Sequence changes in a minibinder designed against glutathione transferase FosA

Target, FosA: MARKIFVNLPVQSLERSVAFFTALGFSFNAHFTDETATCMIVADDIFVMLLTHDKFRQFTPKQLCDTTVATEVLVCLSAESRGEVDELVAKAVKAGGSIYKEPMDFGFMYGHSFQDPDGHQWELMFMEPNAVSGNA

Starting binder, 82 residues: SRPLTLDERMVAYPHIQKIQKAAEDGDTKGLARAFSNLRNFLAANGHSKRQQRILVARIVAVLKKLFKDDPGVQKVLTEQLN

In silico complex, binder last:
Amino acid sequence: MARKIFVNLPVQSLERSVAFFTALGFSFNAHFTDETATCMIVADDIFVMLLTHDKFRQFTPKQLCDTTVATEVLVCLSAESRGEVDELVAKAVKAGGSIYKEPMDFGFMYGHSFQDPDGHQWELMFMEPNAVSGNA
Amino acid sequence: SRPLTLDERMVAYPHIQKIQKAAEDGDTKGLARAFSNLRNFLAANGHSKRQQRILVARIVAVLKKLFKDDPGVQKVLTEQLN
């Protein structure tokens, strides 16, 4: 059985978050969109539900994480090149996100990251498929 | 020697993050254990000892430059090449 994943993230403003992730090149499923929620399409079977704070609170008895002082989760996405990693991070910064740590560069592997406007942390990584091959 | 699949690369990434973190912290026992964990992961996925040595050597080369002033880390890094 093929599973789908829907990661729920609370956001302060749906309009702000939609603008941010649209600038990064993500699209949204209109069938799951209203004033309280929208569905961002990350890939086939991989989705992020962006929910207003009030909507998100309906699904949990716990307090929402204060992302100014705490890490809730790290979302890591694969990339097909070093260039894609840098391009997405640059788009994120231009769109109102921020960089919170230095990239990790091993040549054969490259990781970088950003915070979105709500402080949710996103990692991007590229690793050469042939990292275990070569002139030894 | 077959390439790493995407799934393998996504799992190798946190292994390498743990190796770098242990080196940053000067945690020499943790560093050795993190390399062992990476090797075990590669072996469990059918990658030969030669493939394991290639990847480990590439990681060691980078970390030796980054932590050149830490003799404890340098010693553990050198031991990984055996």
């Amino acid at each position: 059985m093929a599973r789908k994943i829907f990661v729920n993230l609370p956001v302060q403003s749906l309009e702000r978050s939609v603008a941010f992730f649209t600038a990064l090149g993500f699209s949204f499923n209109a069938h799951f969109t209203d004033e309280t929620a929208t569905c961002m399409i990350v890939a086939d079977d991989i989705f992020v539900m962006l929910l207003t704070h009030d909507k998100f609170r309906q699904f949990t008895p716990k307090q929402l994480c204060d992302t100014t002082v705490a890490t809730e989760v790290l979302v890591c996405l694969s990339a097909e090149s070093r260039g894609e990693v840098d391009e997405l991070v640059a788009k994120a910064v231009k769109a109102g996100g921020s960089i919170y740590k230095e990239p990790m560069d091993f040549g054969f592997m490259y990781g970088h990251s950003f915070q979105d406007p709500d402080g949710h942390q996103w990692e991007l990584m590229f690793m050469e498929p042939n990292a275990v091959s070569g002139n030894a | 020697s077959r390439p790493l699949t995407l799934d393998e690369r996504m799992v190798a990434y946190p292994h390498i993050q743990k190796i770098q973190k242990a080196a940053e912290d000067g945690d020499t026992k943790g560093l050795a254990r993190a390399f062992s964990n990476l090797r075990n992961f590669l072996a469990a996925n059918g990658h030969s000892k030669r493939q394991q040595r290639i990847l480990v050597a590439r990681i060691v080369a980078v970390l030796k430059k980054l932590f050149k002033d830490d003799p404890g880390v340098q010693k553990v890094l050198t031991e990984q090449l055996n």

The site on FosA comprised strand residues, including Cys76, Met109, Glu123, Met125 and Met127, and loop segments spanning Met104 to Phe108 and Glu128 to Ser133. The binder met it with its N-terminal loop, helix 1 and helix 3. All structures and binding outcomes were computed, and none was measured. Each mutant was made from, and compared with, the best design so far, called the baseline.

In the I16E mutant, the predicted interaction with the target was greatly weakened. Binder Ile16, in helix 1, had packed against target Phe106, Phe108 and Met109, whereas no reliable bound arrangement emerged with glutamate. Burying a charge among these nonpolar side chains was probably too costly.

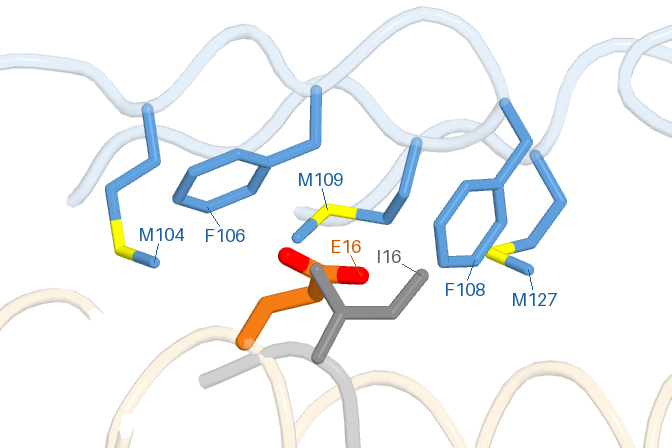
I16E beside target Phe106, Phe108 and Met109, with the old side chain gray, the new one orange and target residues blue. The close-ups each come from a single predicted structure, whose polar contacts are dashed; the text counts only contacts that most of the models share.

With Q51M in place, the binder was predicted to underperform the baseline. Glutamine and methionine both lay against target Val132 from this helix 3 position, so the added hydrophobicity brought no new partner. The contacts did not explain the decline.

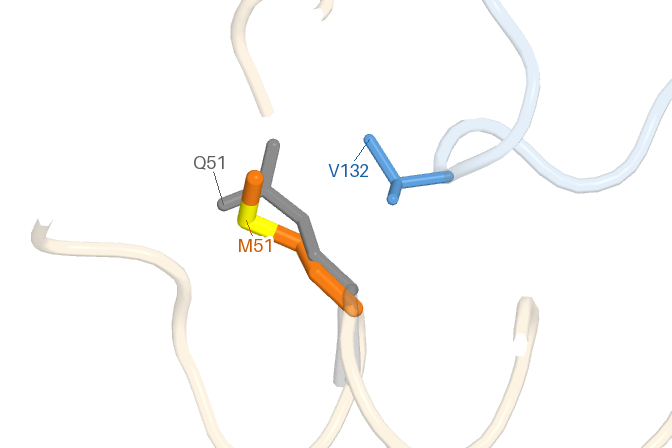
Q51M beside target Val132.

The binder with I54V matched the baseline in predicted binding, and the change was not kept. The shorter side chain, in helix 3, retained target Val132 but no longer reached Ser133, suggesting that the latter contact contributed little.

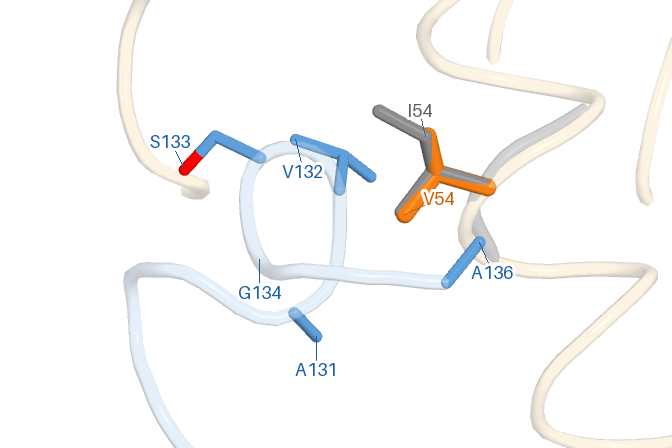
I54V near target Val132 and Ser133.

For A12M, computed binding was essentially unaffected, and alanine was retained. Methionine at this helix 1 position packed against target Met127, as alanine had. Binder Leu4 gained a contact with target Pro129, but both Leu4 and Leu55 lost Met127, so the extra bulk appeared mainly to redistribute the packing.

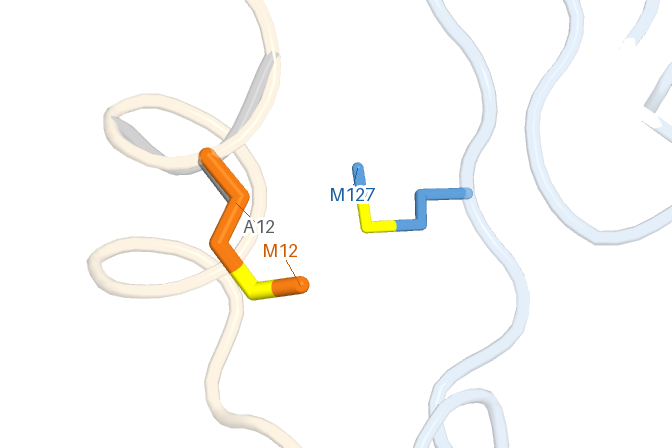
A12M beside target Met127.

In the P14R mutant, the modelled interaction was strengthened, and this design became the baseline. Binder Pro14, in helix 1, had made no persistent target contact, while arginine formed a salt bridge with target Glu123. Binder Leu6 also gained target Ser78 and Ile16 gained Met104, although Met10 lost Ser78 and Tyr13 lost Cys76. The charge pair was a likely source of the gain, and removing a proline may also have steadied the helix.

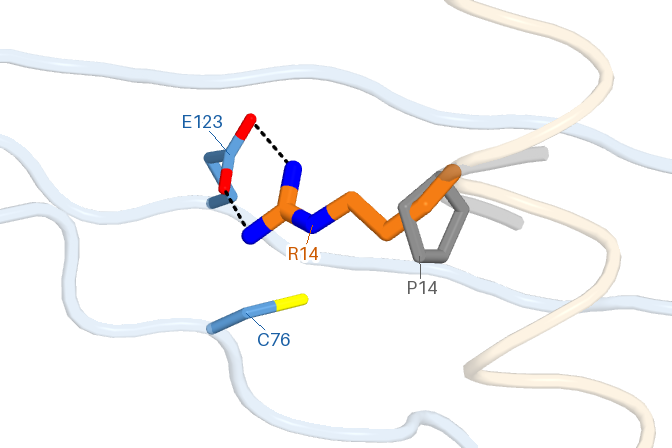
P14R with target Glu123 and Cys76.

With S1Q in place, the binder was expected to perform about as well as the baseline, which stayed unchanged. Both serine and glutamine at the tip of the N-terminal loop only grazed target Ser133, consistent with a peripheral position.

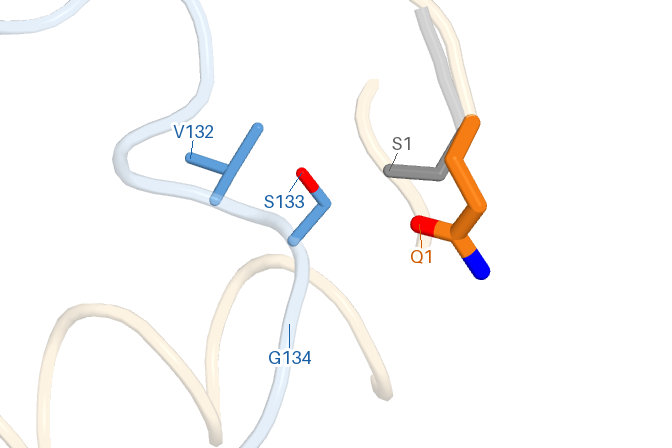
S1Q near target Ser133.

The binder carrying Y13F+Q20H was predicted to be on a par with the baseline, and neither helix 1 change was kept. Phe13 preserved the tyrosine's packing against target Met104, Met109, Gly111 and Met125, and His20 took over the glutamine's contacts with Met104 and Phe106. Binder Ile16 lost target Met104. The ring at position 13 seemed to matter more than its hydroxyl, although that change was not tested alone.

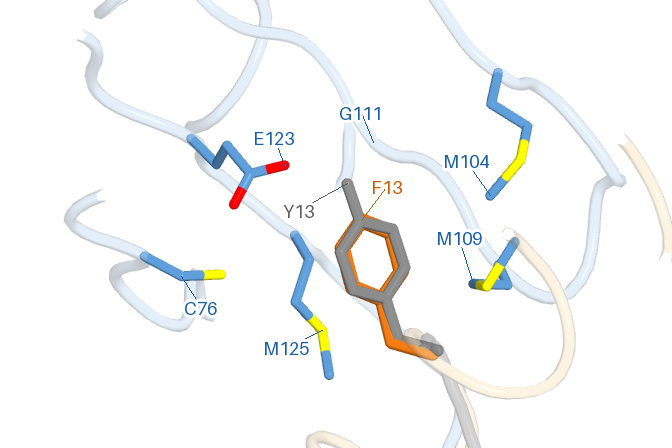
Y13F among target Met104, Met109, Gly111 and Met125.

For M10F+Q51E, predicted binding improved, and both changes entered the baseline. In helix 1, Phe10 packed against target Cys76 and Met125, as methionine had, and in helix 3, Glu51 remained against target Val132. A rigid aromatic ring may have fitted the sulfur-containing pair better, but the partners were unchanged and the gain could not be assigned to either change.

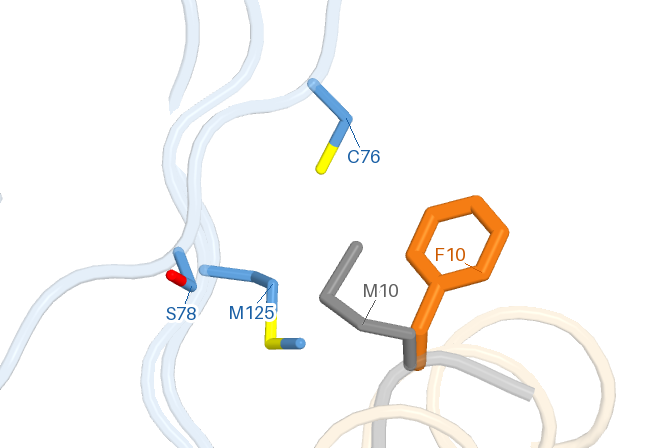
M10F beside target Cys76 and Met125.

In the R9L+E51F mutant, the computed interaction was much weaker. Binder Arg9, in helix 1, had hydrogen-bonded to the backbone of target Met127 and packed against Met127 and Pro129. Leucine kept only the Met127 packing, while Phe51 stayed on target Val132. Binder Leu6, Ala12 and Gln20 lost target Ser78, Met127 and Met104, respectively. Removal of the arginine was a plausible cause, but a hydrophobic residue at position 51 had already fared poorly and could have contributed.

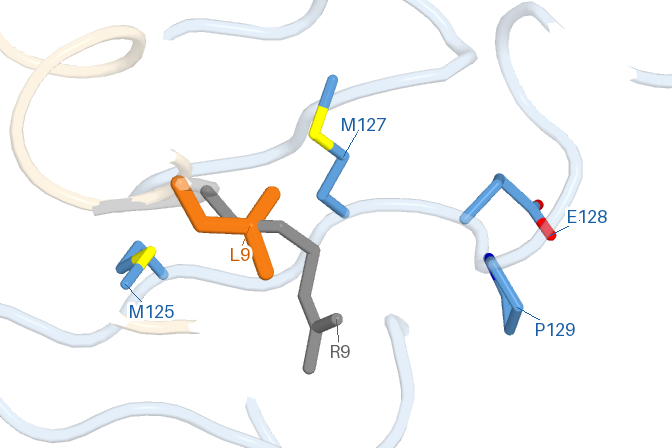
R9L near target Met127 and Pro129.

With R9Y in place, the binder was predicted to fall far short of the baseline. Tyrosine still packed against target Met127, but hydrogen-bonded to the backbone of Glu128 and Pro129 instead of Met127. The binder's N-terminal loop also loosened: Pro3 left target Pro129, and Leu4 lost both its Met127 packing and its backbone hydrogen bond with Pro129. This single change suggested that arginine fitted the segment in a way that other hydrogen bonds did not replace.

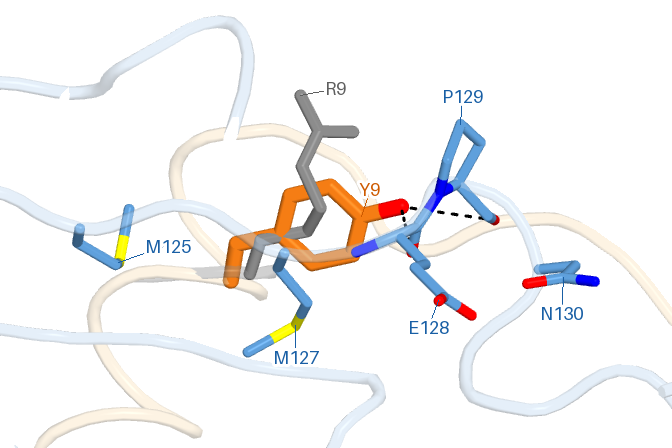
R9Y beside target Met127, Glu128 and Pro129.

The binder with I54T equalled the baseline in modelled binding and was not carried forward. Like valine, threonine kept target Val132 and gave up Ser133, while binder Leu4 lost target Met127. Position 54 thus appeared to tolerate a smaller branched residue, even a polar one.

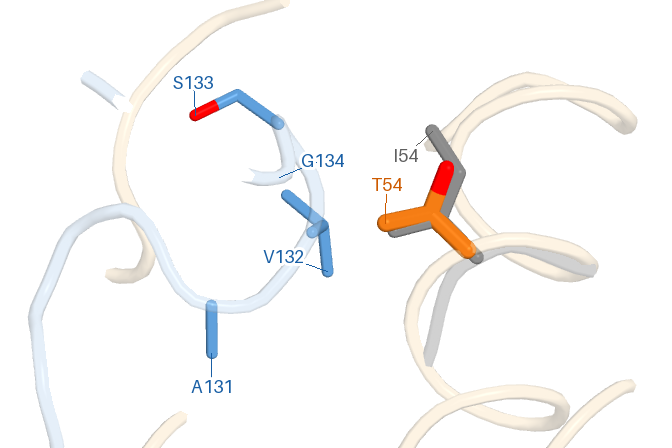
I54T near target Val132 and Ser133.

For R9H+I59F, predicted binding suffered severely. His9 kept the hydrogen bond to the backbone of target Met127 and packed against Met125, Phe126 and Met127, but not Pro129. In helix 3, Phe59 added target Met109 to the isoleucine's contacts with Phe106 and Phe108. Binder Gln17 and Arg58 gained hydrogen bonds to target Glu123 and the Asn130 backbone, but Pro3 and Leu4 lost their hold on Pro129, and Ala12 left Met127. The Met127 hydrogen bond was apparently not sufficient, although harm from I59F could not be excluded.

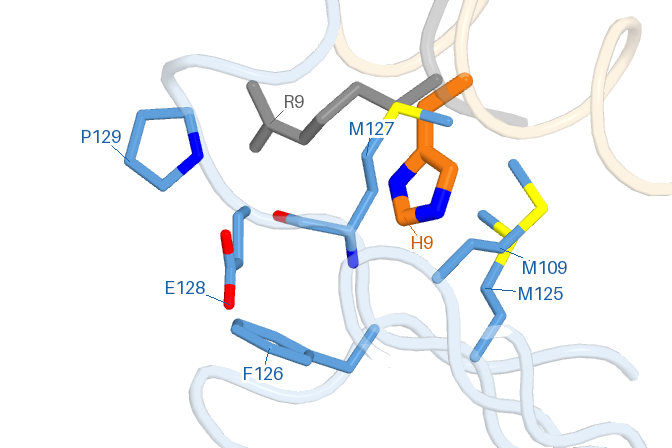
R9H near target Met125, Phe126, Met127 and Pro129.

In the F10I+A12V mutant, the interaction was predicted to weaken. Ile10 retained target Met125 but lost Cys76, and Val12 stayed on Met127. Binder Tyr13 lost target Met104 and Gly111, and Leu4 lost Met127. Reduced reach at position 10, or the poorer helix-forming tendency of these beta-branched residues, could have been responsible; neither change was isolated.

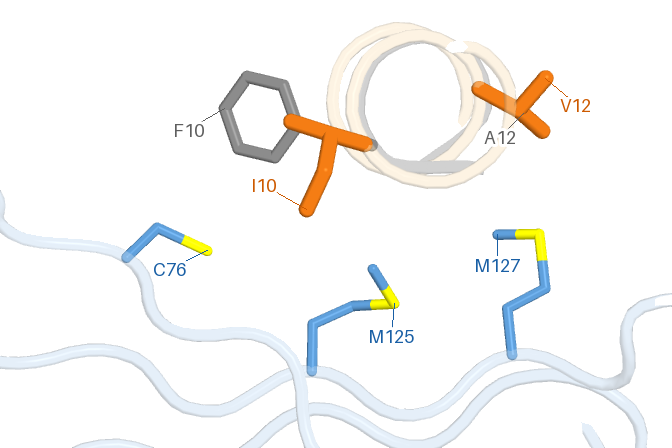
F10I+A12V with target Cys76, Met125 and Met127.

With I16L in place, the binder was computed to match the baseline, so isoleucine stayed. Leucine covered the same target residues, Met104, Phe106, Phe108 and Met109. Binder Tyr13 and Gln17 gained hydrogen bonds to target Glu123, while Phe10 lost Met125 and Tyr13 lost Gly111. Taken with I16E, this suggested that the patch needed a nonpolar side chain but accepted either branching pattern.

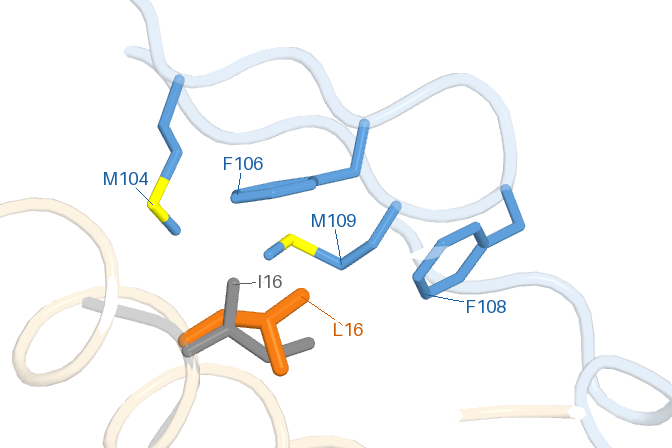
I16L against target Met104, Phe106, Phe108 and Met109.

The binder with R9F+F10Y greatly underperformed the baseline in predicted binding. Phe9 packed against target Met109, Met125, Phe126 and Met127, but gave up Pro129 and the Met127 hydrogen bond. Tyr10 kept target Cys76 and Met125. Binder Arg58 gained a hydrogen bond to the target Asn130 backbone, whereas Leu4 lost its bond to Pro129, Ala12 left Met127 and Gln20 left Met104. Broader packing apparently did not substitute for arginine, though the effect of F10Y alone remained unknown.

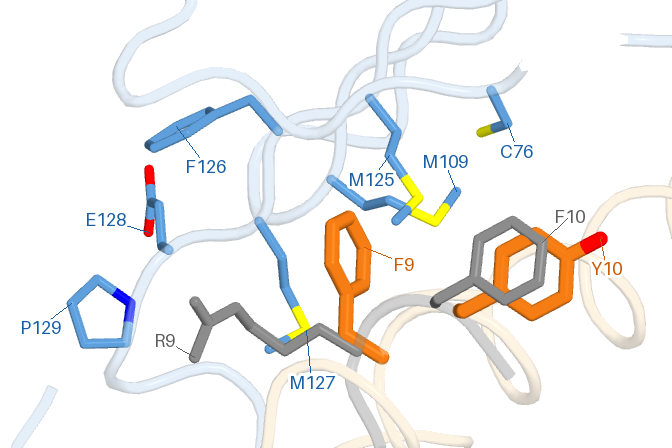
R9F+F10Y with target Cys76, Met109, Met125, Phe126 and Met127.

For L55F, expected binding was about the same, and the change was not adopted. The ring, in helix 3, added target Ala131 to the leucine's contacts with Phe108, Met127 and Val132. Binder Tyr13 gained a hydrogen bond to target Glu123 but lost Met104 and Gly111, and Leu4 lost Met127. These gains and losses may have cancelled.

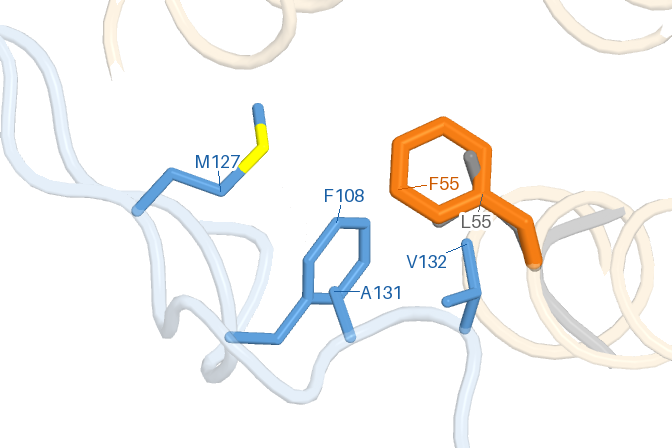
L55F among target Phe108, Met127, Ala131 and Val132.

In the F10D+Y13W mutant, the modelled interaction was sharply weakened. Asp10 made only glancing contact with target Cys76 and Met125, whereas Trp13 kept all the tyrosine's partners. Binder Leu4 lost target Met127, and Ile59 lost Phe106. A short, charged residue probably suited this nonpolar surface poorly, but the larger ring at position 13 might also have disturbed the fit.

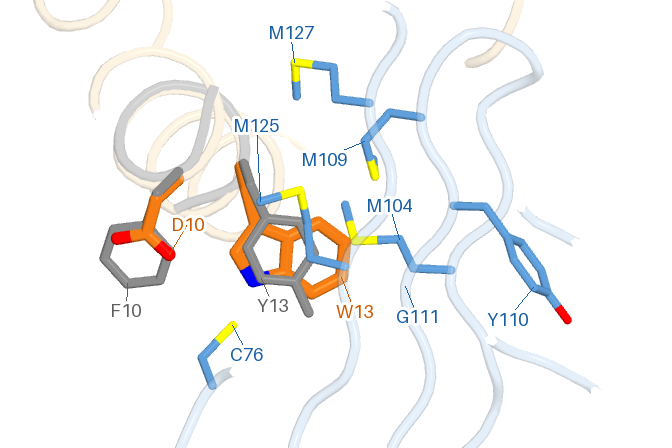
F10D+Y13W with target Cys76, Met104, Met109, Gly111 and Met125.

With R9I+Y13L in place, the binder was predicted to perform far below the baseline. Ile9 packed against target Met125 and Met127, without the arginine's hydrogen bond or Pro129 contact. Leu13 kept target Met104, Met109 and Met125 but missed Gly111, and binder Leu4 lost Met127. The result agreed with the other replacements of Arg9, although losing the aromatic ring could have added to it.

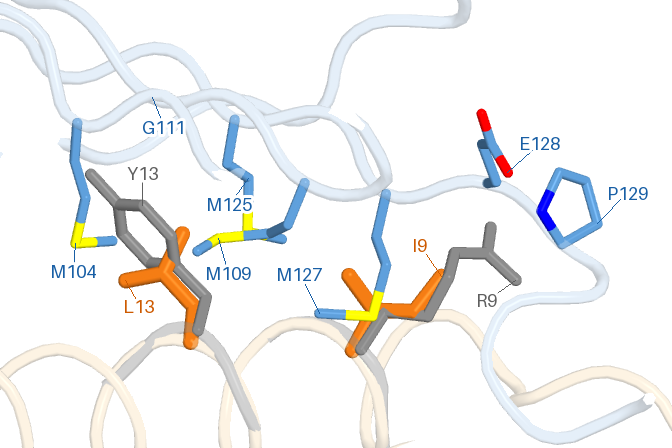
R9I+Y13L with target Met104, Met109, Gly111, Met125, Met127 and Pro129.

The best design overall carried M10F+P14R+Q51E. It was predicted to bind far better than the starting design, with a confidently modelled interface.

Final binder: SRPLTLDERFVAYRHIQKIQKAAEDGDTKGLARAFSNLRNFLAANGHSKREQRILVARIVAVLKKLFKDDPGVQKVLTEQLN

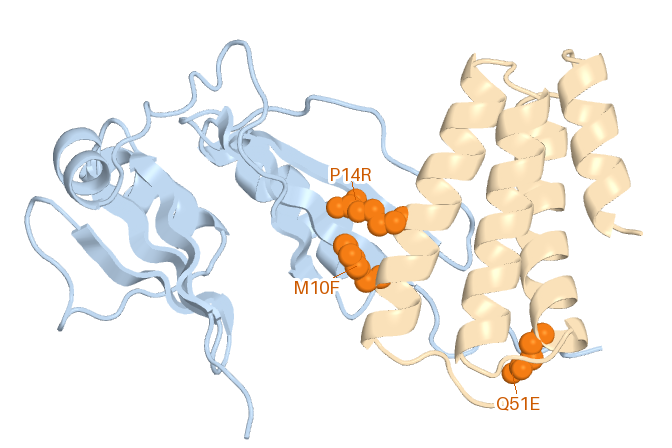
The final complex, with FosA pale blue, the binder pale orange and the side chains changed from the start as orange spheres.

Overall, the predictions favored a nonpolar core supported by well-placed arginines. Binder Arg9 tied helix 1 to target Met127 and Pro129, alongside the backbone hydrogen bond from Leu4. Every mutant lacking Arg9 lost the side-chain packing of that position against Pro129 and was predicted to bind far worse, although only R9Y isolated the position. Binder Arg14, paired with target Glu123, was the only single change to improve predicted binding.

In the core, the predictions favored isoleucine or leucine at binder position 16, against target Phe106, Phe108 and Met109. Less directly, they supported phenylalanine at position 10, over Cys76 and Met125, and tyrosine or phenylalanine at 13. Helix 3 completed the interface with leucine or phenylalanine at 55, with Ile59, Val62 and Leu63 against target Phe106, and with Arg58 forming a salt bridge to target Glu128, although the last four were not tested individually. Position 51 appeared to prefer a polar residue, while 1, 12 and 54 tolerated the single changes tried without benefit. The predictions argued against replacing Arg9, placing an acidic residue at 16 or probably at 10, and adding bulk or hydrophobicity merely to gain contacts.